# Substitutions in a nanobody directed at a DUF2283 protein

A phenylalanine stands out among the acidic and aliphatic side chains of a largely β-strand site on the target, a DUF2283 domain-containing protein from Methanobacteriaceae. All structures and binding outcomes described here are computed predictions, and none comes from an experiment.

Target sequence: MTITNSIEWEYDINGDSMFINEMEPYEYKESIEITDDIILDLDVNNKVVALEILDVSEVFGIEKKYIEQYLESIEADIITTDKLISIKALFTFSLDDESVPKVLDETTENDMGLLIPKTHLTTPAYAK

Starting nanobody: EVQLVESGGGLVQAGGSLRLSCVASGINVGNHYIAWYRQPPGNERDWVATIRRSKTKYADSVKGRFTVSRDNAKNTLYLQMNSLEPEDTATYYCWDLRSKIWGQGTLVTVSS

Backbone model:
């Protein structure tokens, strides 16, 4: 069963870092590094409640001011098996009146054997 | 409640060094994206440096002179500032991305 969470995001242009979190309150427990630049936050029930991206302009190949001004929507799927934790995320930017997709598709080992529900994160529909 | 408290500011001669501290409560500095910012007199806040886990980043104006570090046991972030210039004069703040909380700041004055 897939848990679907509405998210909000904030981009710190000066540090080039983005924090993407569940809109409803949650109790943070721990973080998992998928890569050096991509971190998931888990709540006390092992639900994915946030995604943090470092070096965002380098990750997407987009100038920082465009990230700040033109990011329209975020959708992310987090899928966990006994052996792997995967994230596939779609960031959609509106650049020069075109929708420009940028994809994150990263996988790491599930060394701890965490039982993380399959999760879909999405910005609210009215936001785009 | 999240609180960030900066200290270590003061008056220093150009070329000198200072170490600033940011003591956190309500969060764990080892697991949070925390940044140093500074606000020169009469100007906007400028980013200085960030740390998240083992990754650090610096503004070009401070690279090679400033170093961010942390002590997880003391829940404290440090900013080591070397080769200080008068342009480094500012109130220095730490900021936590997740909670969006700012510290109250510590004043650094660099005289020529």

Numbering is sequential along each chain, rather than by an antibody scheme, making that phenylalanine target F19. Each mutant is built on the running best and compared with it. That is initially the starting nanobody, which has no reliably modelled position on the target.

## R52W

Tryptophan replaces binder R52 in CDR2, whose starting contacts are unknown. Predicted binding is essentially unchanged. The aromatic ring does not settle the nanobody's position, and arginine stays.

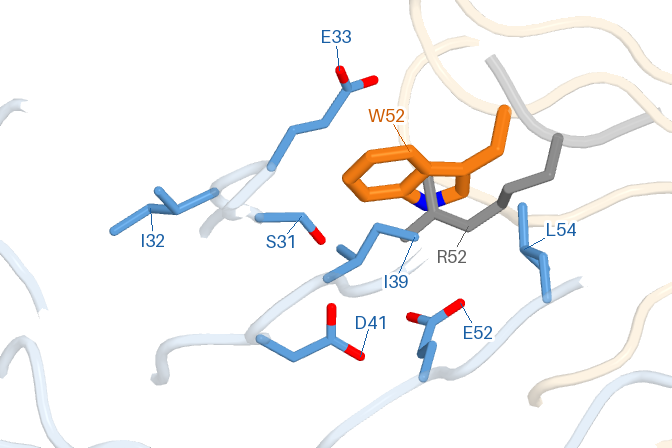
R52W is shown with the old side chain in gray, the new one in orange, and target residues including I39, E52 and L54 in blue. Here and below, any dashes link polar atoms that lie close in one sampled model; only those that persist from model to model count as bonds in the text.

## Y33K

In CDR1, binder Y33, also without assigned partners, becomes lysine. The substitution is predicted to destabilize the complex and is dropped. With placement still uncertain, no contact explains the loss.

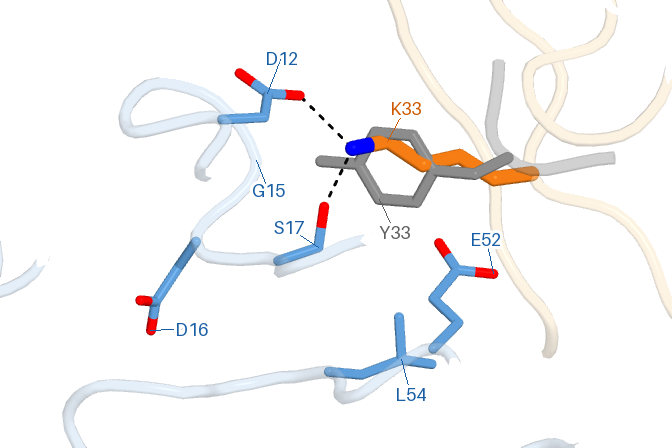
Y33K is shown with target D12, G15 and S17.

## N31L/Y33Q

This mutant pairs leucine at binder position 31 with glutamine at 33, both replacing CDR1 residues of unknown contacts. Predicted binding is about the same. No clear interface emerges, and neither substitution is kept.

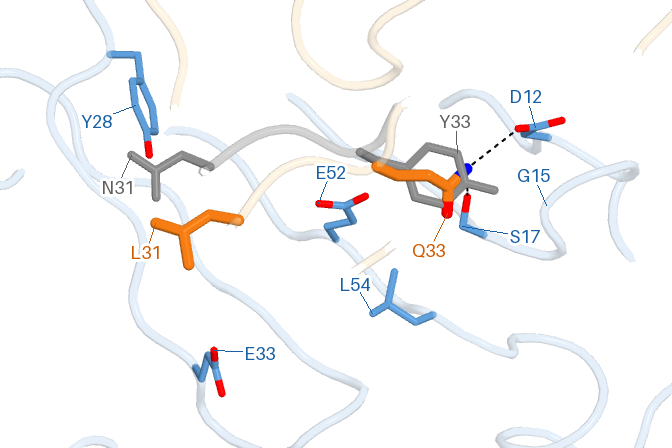
N31L/Y33Q appears with target D12, S17 and Y28.

## K57R

Binder K57 in CDR2, with no defined partner, becomes arginine. The exchange leaves predicted binding much as it was. The charge is conserved, the orientation remains unresolved, and lysine is retained.

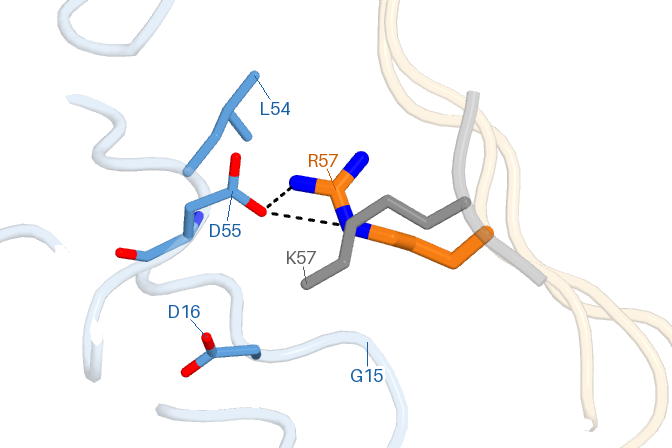
K57R is drawn with target G15, D16 and D55.

## K55R

The same exchange is made at binder K55, whose contacts are likewise undefined. Predicted binding is effectively unchanged. The model offers no dependable interface, so the starting nanobody remains the running best.

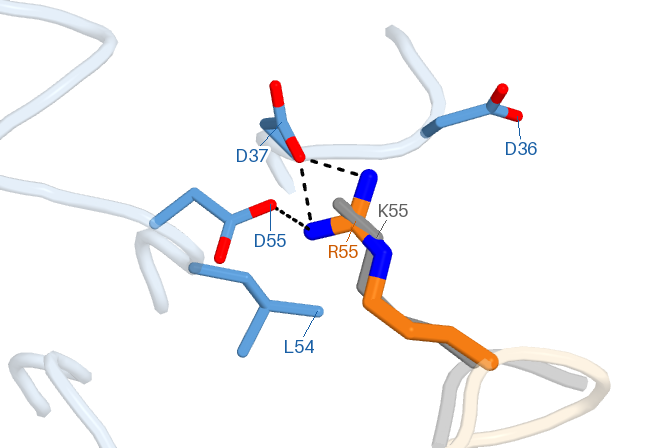
K55R is shown with target D36, D37 and D55.

## R53L

Leucine replaces binder R53, removing a CDR2 charge with no established partner. Predicted binding is improved, and the mutant becomes the running best. The nanobody now adopts a defined orientation, with L53 resting against target E33, I39 and L54. A compact nonpolar side chain probably suits the two aliphatic target residues better than a long, charged one.

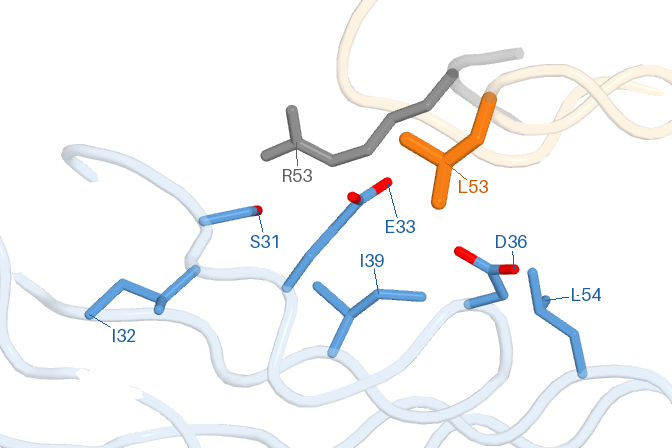
R53L appears with target E33, I39 and L54.

## N31W/R98S

Binder N31, which only grazes target Y28 and S31, becomes tryptophan, while R98 in CDR3 becomes serine. The arginine lies against target F19 and Y28, hydrogen-bonds to S31 and forms a salt bridge with D41. Together the substitutions reduce predicted binding, and both are discarded. The defined orientation is lost, plausibly because serine lacks arginine's reach and charge, although the bulky tryptophan could also contribute.

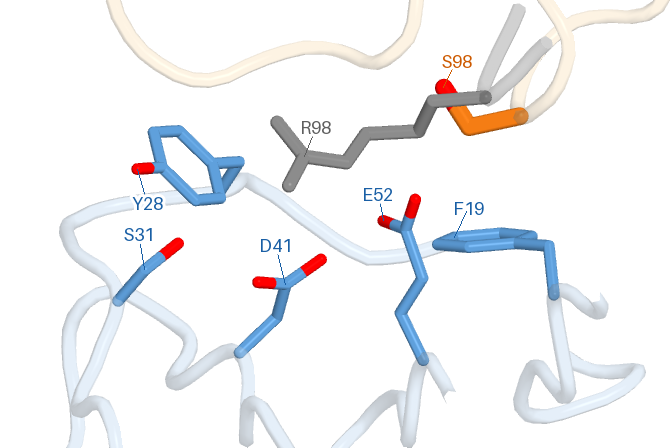
R98S is drawn with target F19, Y28, S31 and D41.

## L97Q

Binder L97 in CDR3, which touches target F19, is changed to glutamine. This is predicted to destabilize the complex, so leucine stays. The mutant cannot be placed reliably, suggesting that, in this background, the interface depends on a nonpolar contact with the phenylalanine ring.

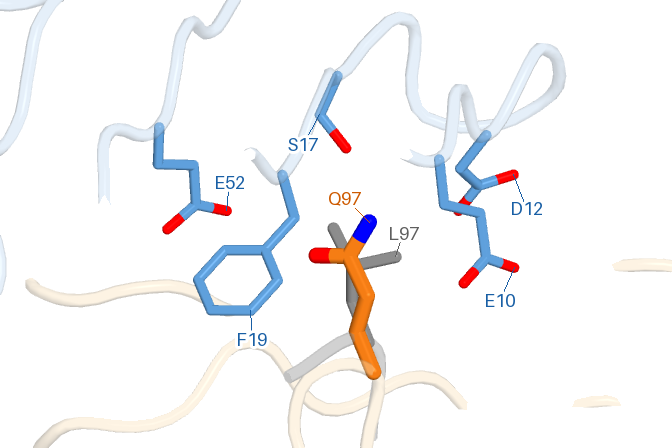
L97Q is shown with target E10 and F19.

## R98E

Glutamate reverses the charge of binder R98, the partner of target F19, Y28, S31 and D41. Predicted binding is reduced, and the substitution is set aside. No dependable orientation remains, and repulsion from target D41 and E52 is a likely cause.

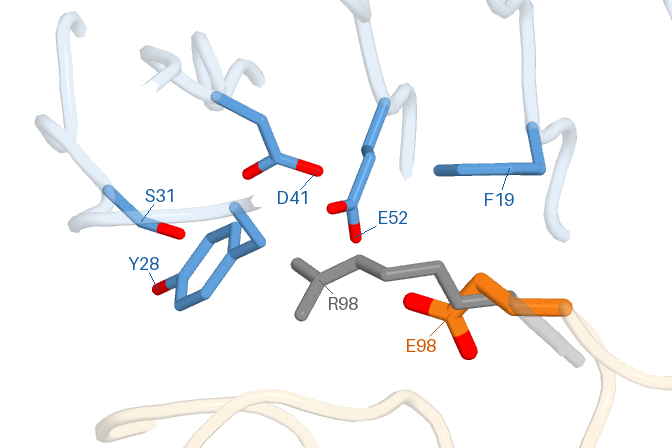
R98E appears with target F19, D41 and E52.

## N28I/L53R

Binder N28, a CDR1 residue without a persistent contact, becomes isoleucine, and L53, which meets target E33, I39 and L54, reverts to arginine. The pair is predicted to destabilize the complex and is not kept. Placement is uncertain again, as in the earlier designs carrying R53. This points to the reversion, though N28I is not tested alone.

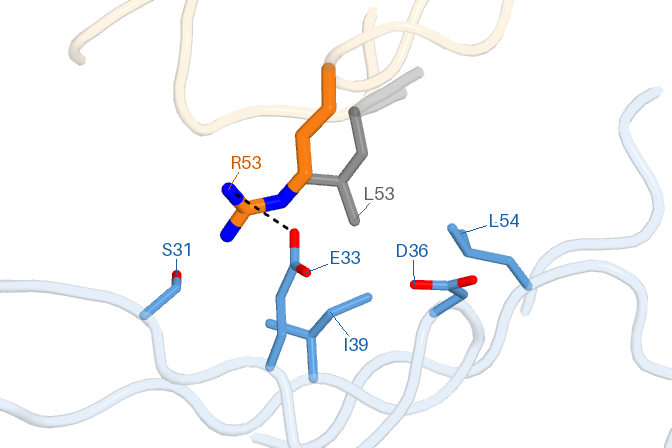
L53R is drawn with target E33, I39 and L54.

## R98K

Lysine replaces binder R98, which contacts target F19, Y28 and S31 and pairs with D41. Predicted binding is greatly improved, making R53L/R98K the running best. K98 still lies against target F19 but now forms salt bridges with both D41 and E52, and binder N31 gains a hydrogen bond to target Y28. Taken with the serine and glutamate mutants, this suggests that the position needs a positive charge, and that lysine's compact ammonium group fits the neighbouring carboxylates better than arginine's broad guanidinium.

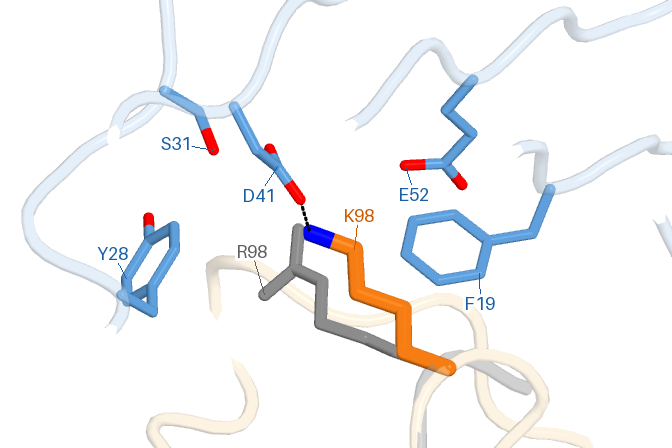
R98K is shown with target F19, Y28, D41 and E52.

## Y33L

Leucine replaces binder Y33, which now packs against target D12, G15 and S17 and hydrogen-bonds to D12 and the G15 backbone. Predicted binding is sharply reduced, and tyrosine is retained. Leucine touches only target S17, and the nanobody shifts. Some contacts form elsewhere, but hydrogen bonds from binder N31 to target Y28 and from binder Y37 to target N14 disappear. Loss of either the ring or its hydroxyl could be responsible.

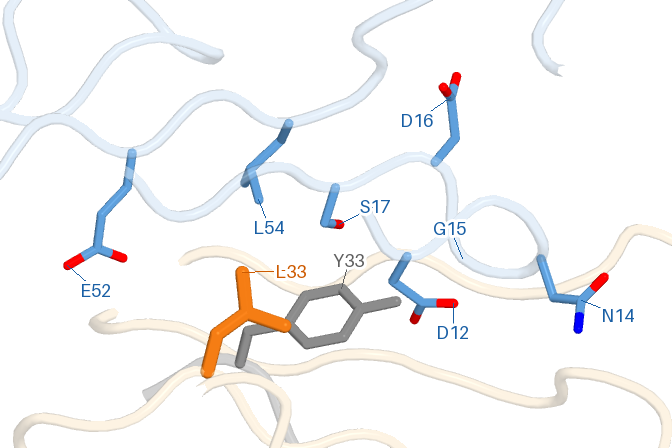
Y33L appears with target D12, G15 and S17.

## Y33F

Phenylalanine keeps the ring of binder Y33, the hydrogen-bond partner of target D12 and G15, but omits its hydroxyl. The substitution is predicted to destabilize the complex severely and is rejected. The ring meets target S17 and L54, and the nanobody shifts again. A new salt bridge between binder R52 and target D41 does not compensate. Since only the hydroxyl differs, its hydrogen bonds probably hold the nanobody in register.

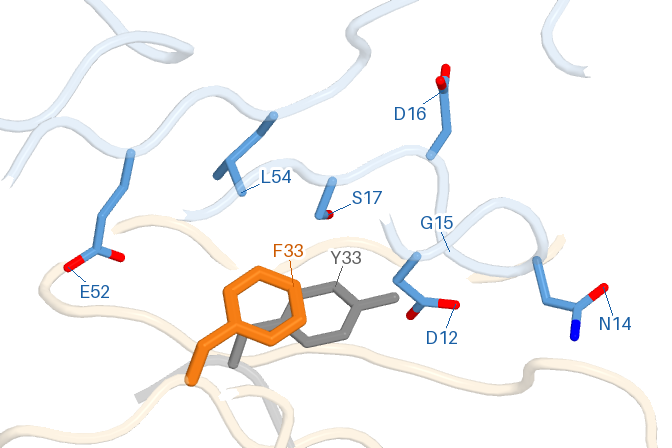
Y33F is drawn with target D12, G15, S17 and L54.

## K57H/L97Q

Histidine replaces binder K57, which touches target G15, hydrogen-bonds to its backbone and forms a salt bridge with D55. Glutamine also replaces binder L97, now in contact with target E10 and F19. Predicted binding is improved, and both substitutions enter the running best.

H57 still touches target G15, and Q97 touches F19. Elsewhere, binder Y37, W95 and K98 lose interactions with target N14, D12 and E52, respectively, so the contacts do not explain the gain. Because L97Q alone reduces predicted binding in the earlier background, its effect may depend on H57 or K98, or histidine may outweigh its cost.

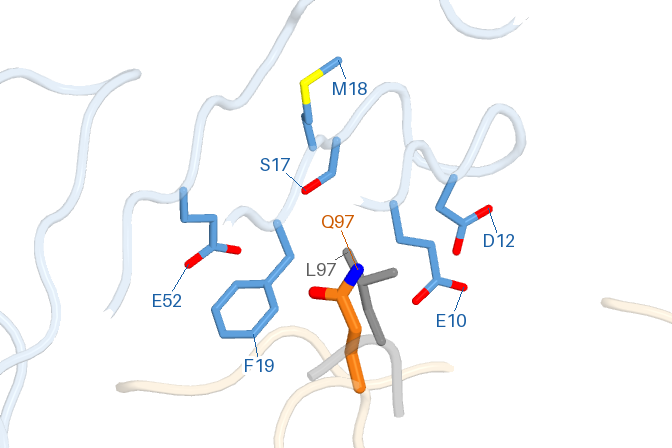
L97Q is shown with target E10, S17 and F19.

## S54R/T56I

Binder S54 and T56, CDR2 residues without lasting target contacts, become arginine and isoleucine. The pair is predicted to stabilize the complex and is carried forward. R54 forms salt bridges with target E33 and D36, whereas I56 finds no regular partner. Among other adjustments, binder R52 and H57 gain hydrogen bonds to target S31 and D55, respectively, while binder L53 loses touch with target L54. The new charge pairs are the likeliest explanation, although neither substitution is tested separately.

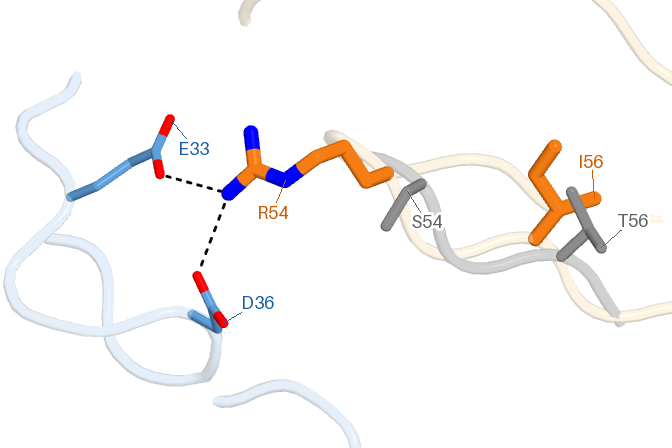
S54R/T56I appears with target E33 and D36.

## G30E

Glutamate is introduced in CDR1 at binder G30, which has no consistent partner. Predicted binding is practically unchanged, and glycine stays. Some contacts rearrange elsewhere, but the glutamate does not engage the target, which may be why its charge is tolerated.

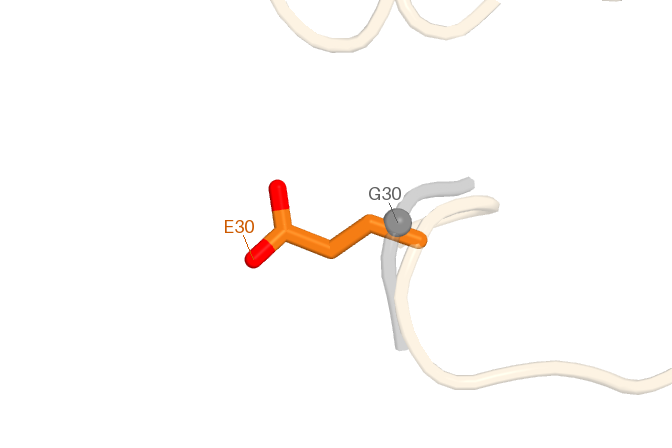
G30E is shown with no target residue close enough to draw.

## Y33W/R52K

Tryptophan replaces binder Y33, which hydrogen-bonds to target D12 and touches S17. Lysine replaces binder R52, which hydrogen-bonds to target S31, lies against I39 and L54, and pairs with E52. Predicted binding is greatly reduced, and neither substitution is kept. The nanobody no longer has a reliable orientation. Loss of the tyrosine hydroxyl would fit the Y33F result, but lysine may also fail to reproduce arginine's contacts.

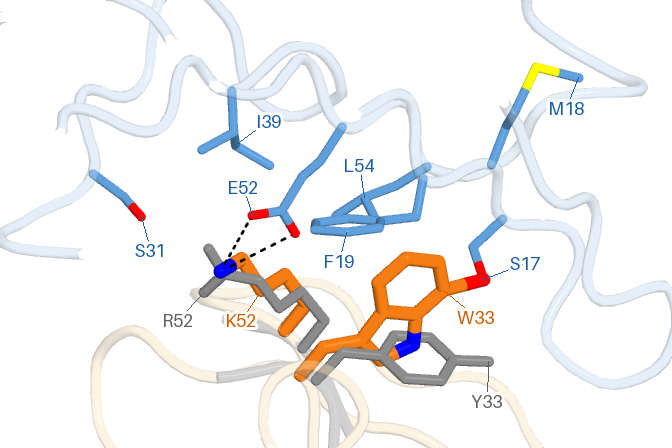
Y33W/R52K is drawn with target S17, S31, I39 and E52.

## R53L/S54R/T56I/K57H/L97Q/R98K

The best design overall carries these six substitutions. Its predicted binding is greatly improved over the start, and its interface is modelled with confidence.

Final nanobody: EVQLVESGGGLVQAGGSLRLSCVASGINVGNHYIAWYRQPPGNERDWVATIRLRKIHYADSVKGRFTVSRDNAKNTLYLQMNSLEPEDTATYYCWDQKSKIWGQGTLVTVSS

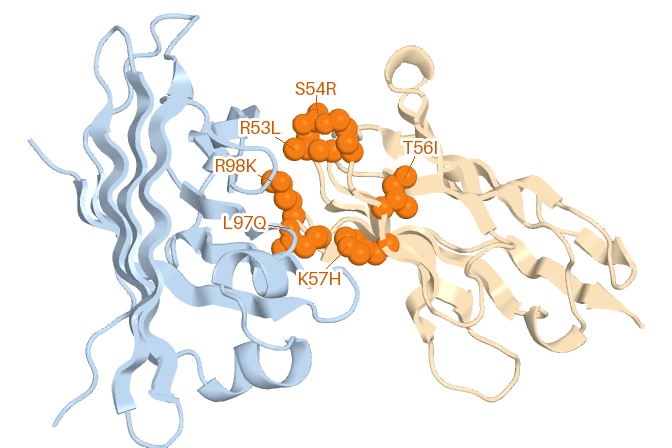
The whole final complex shows the target in pale blue, the binder in pale orange, and the substituted side chains as orange spheres.

For this target, the predictions favor well-placed positive charges around a few packing contacts. The clearest preferences in the binder are tyrosine at 33, hydrogen-bonded to target D12; leucine at 53, against target E33 and I39; and lysine at 98, which in the final model touches target F19 and Y28 and pairs with both D41 and E52.

Other basic residues extend the modelled interface: binder R52 pairs with target E52, binder R54 with target E33 and D36, binder K55 with target D37 and D55, and binder K100 with target E10. Binder H57 and Q97, against target G15 and F19, are supported only as a pair.

The predictions argue against removing the hydroxyl at binder position 33, placing an acid at 98, or restoring arginine at 53. Despite the site's acidity, they favor positive charge only at particular positions, and at 98 even the choice between lysine and arginine matters greatly.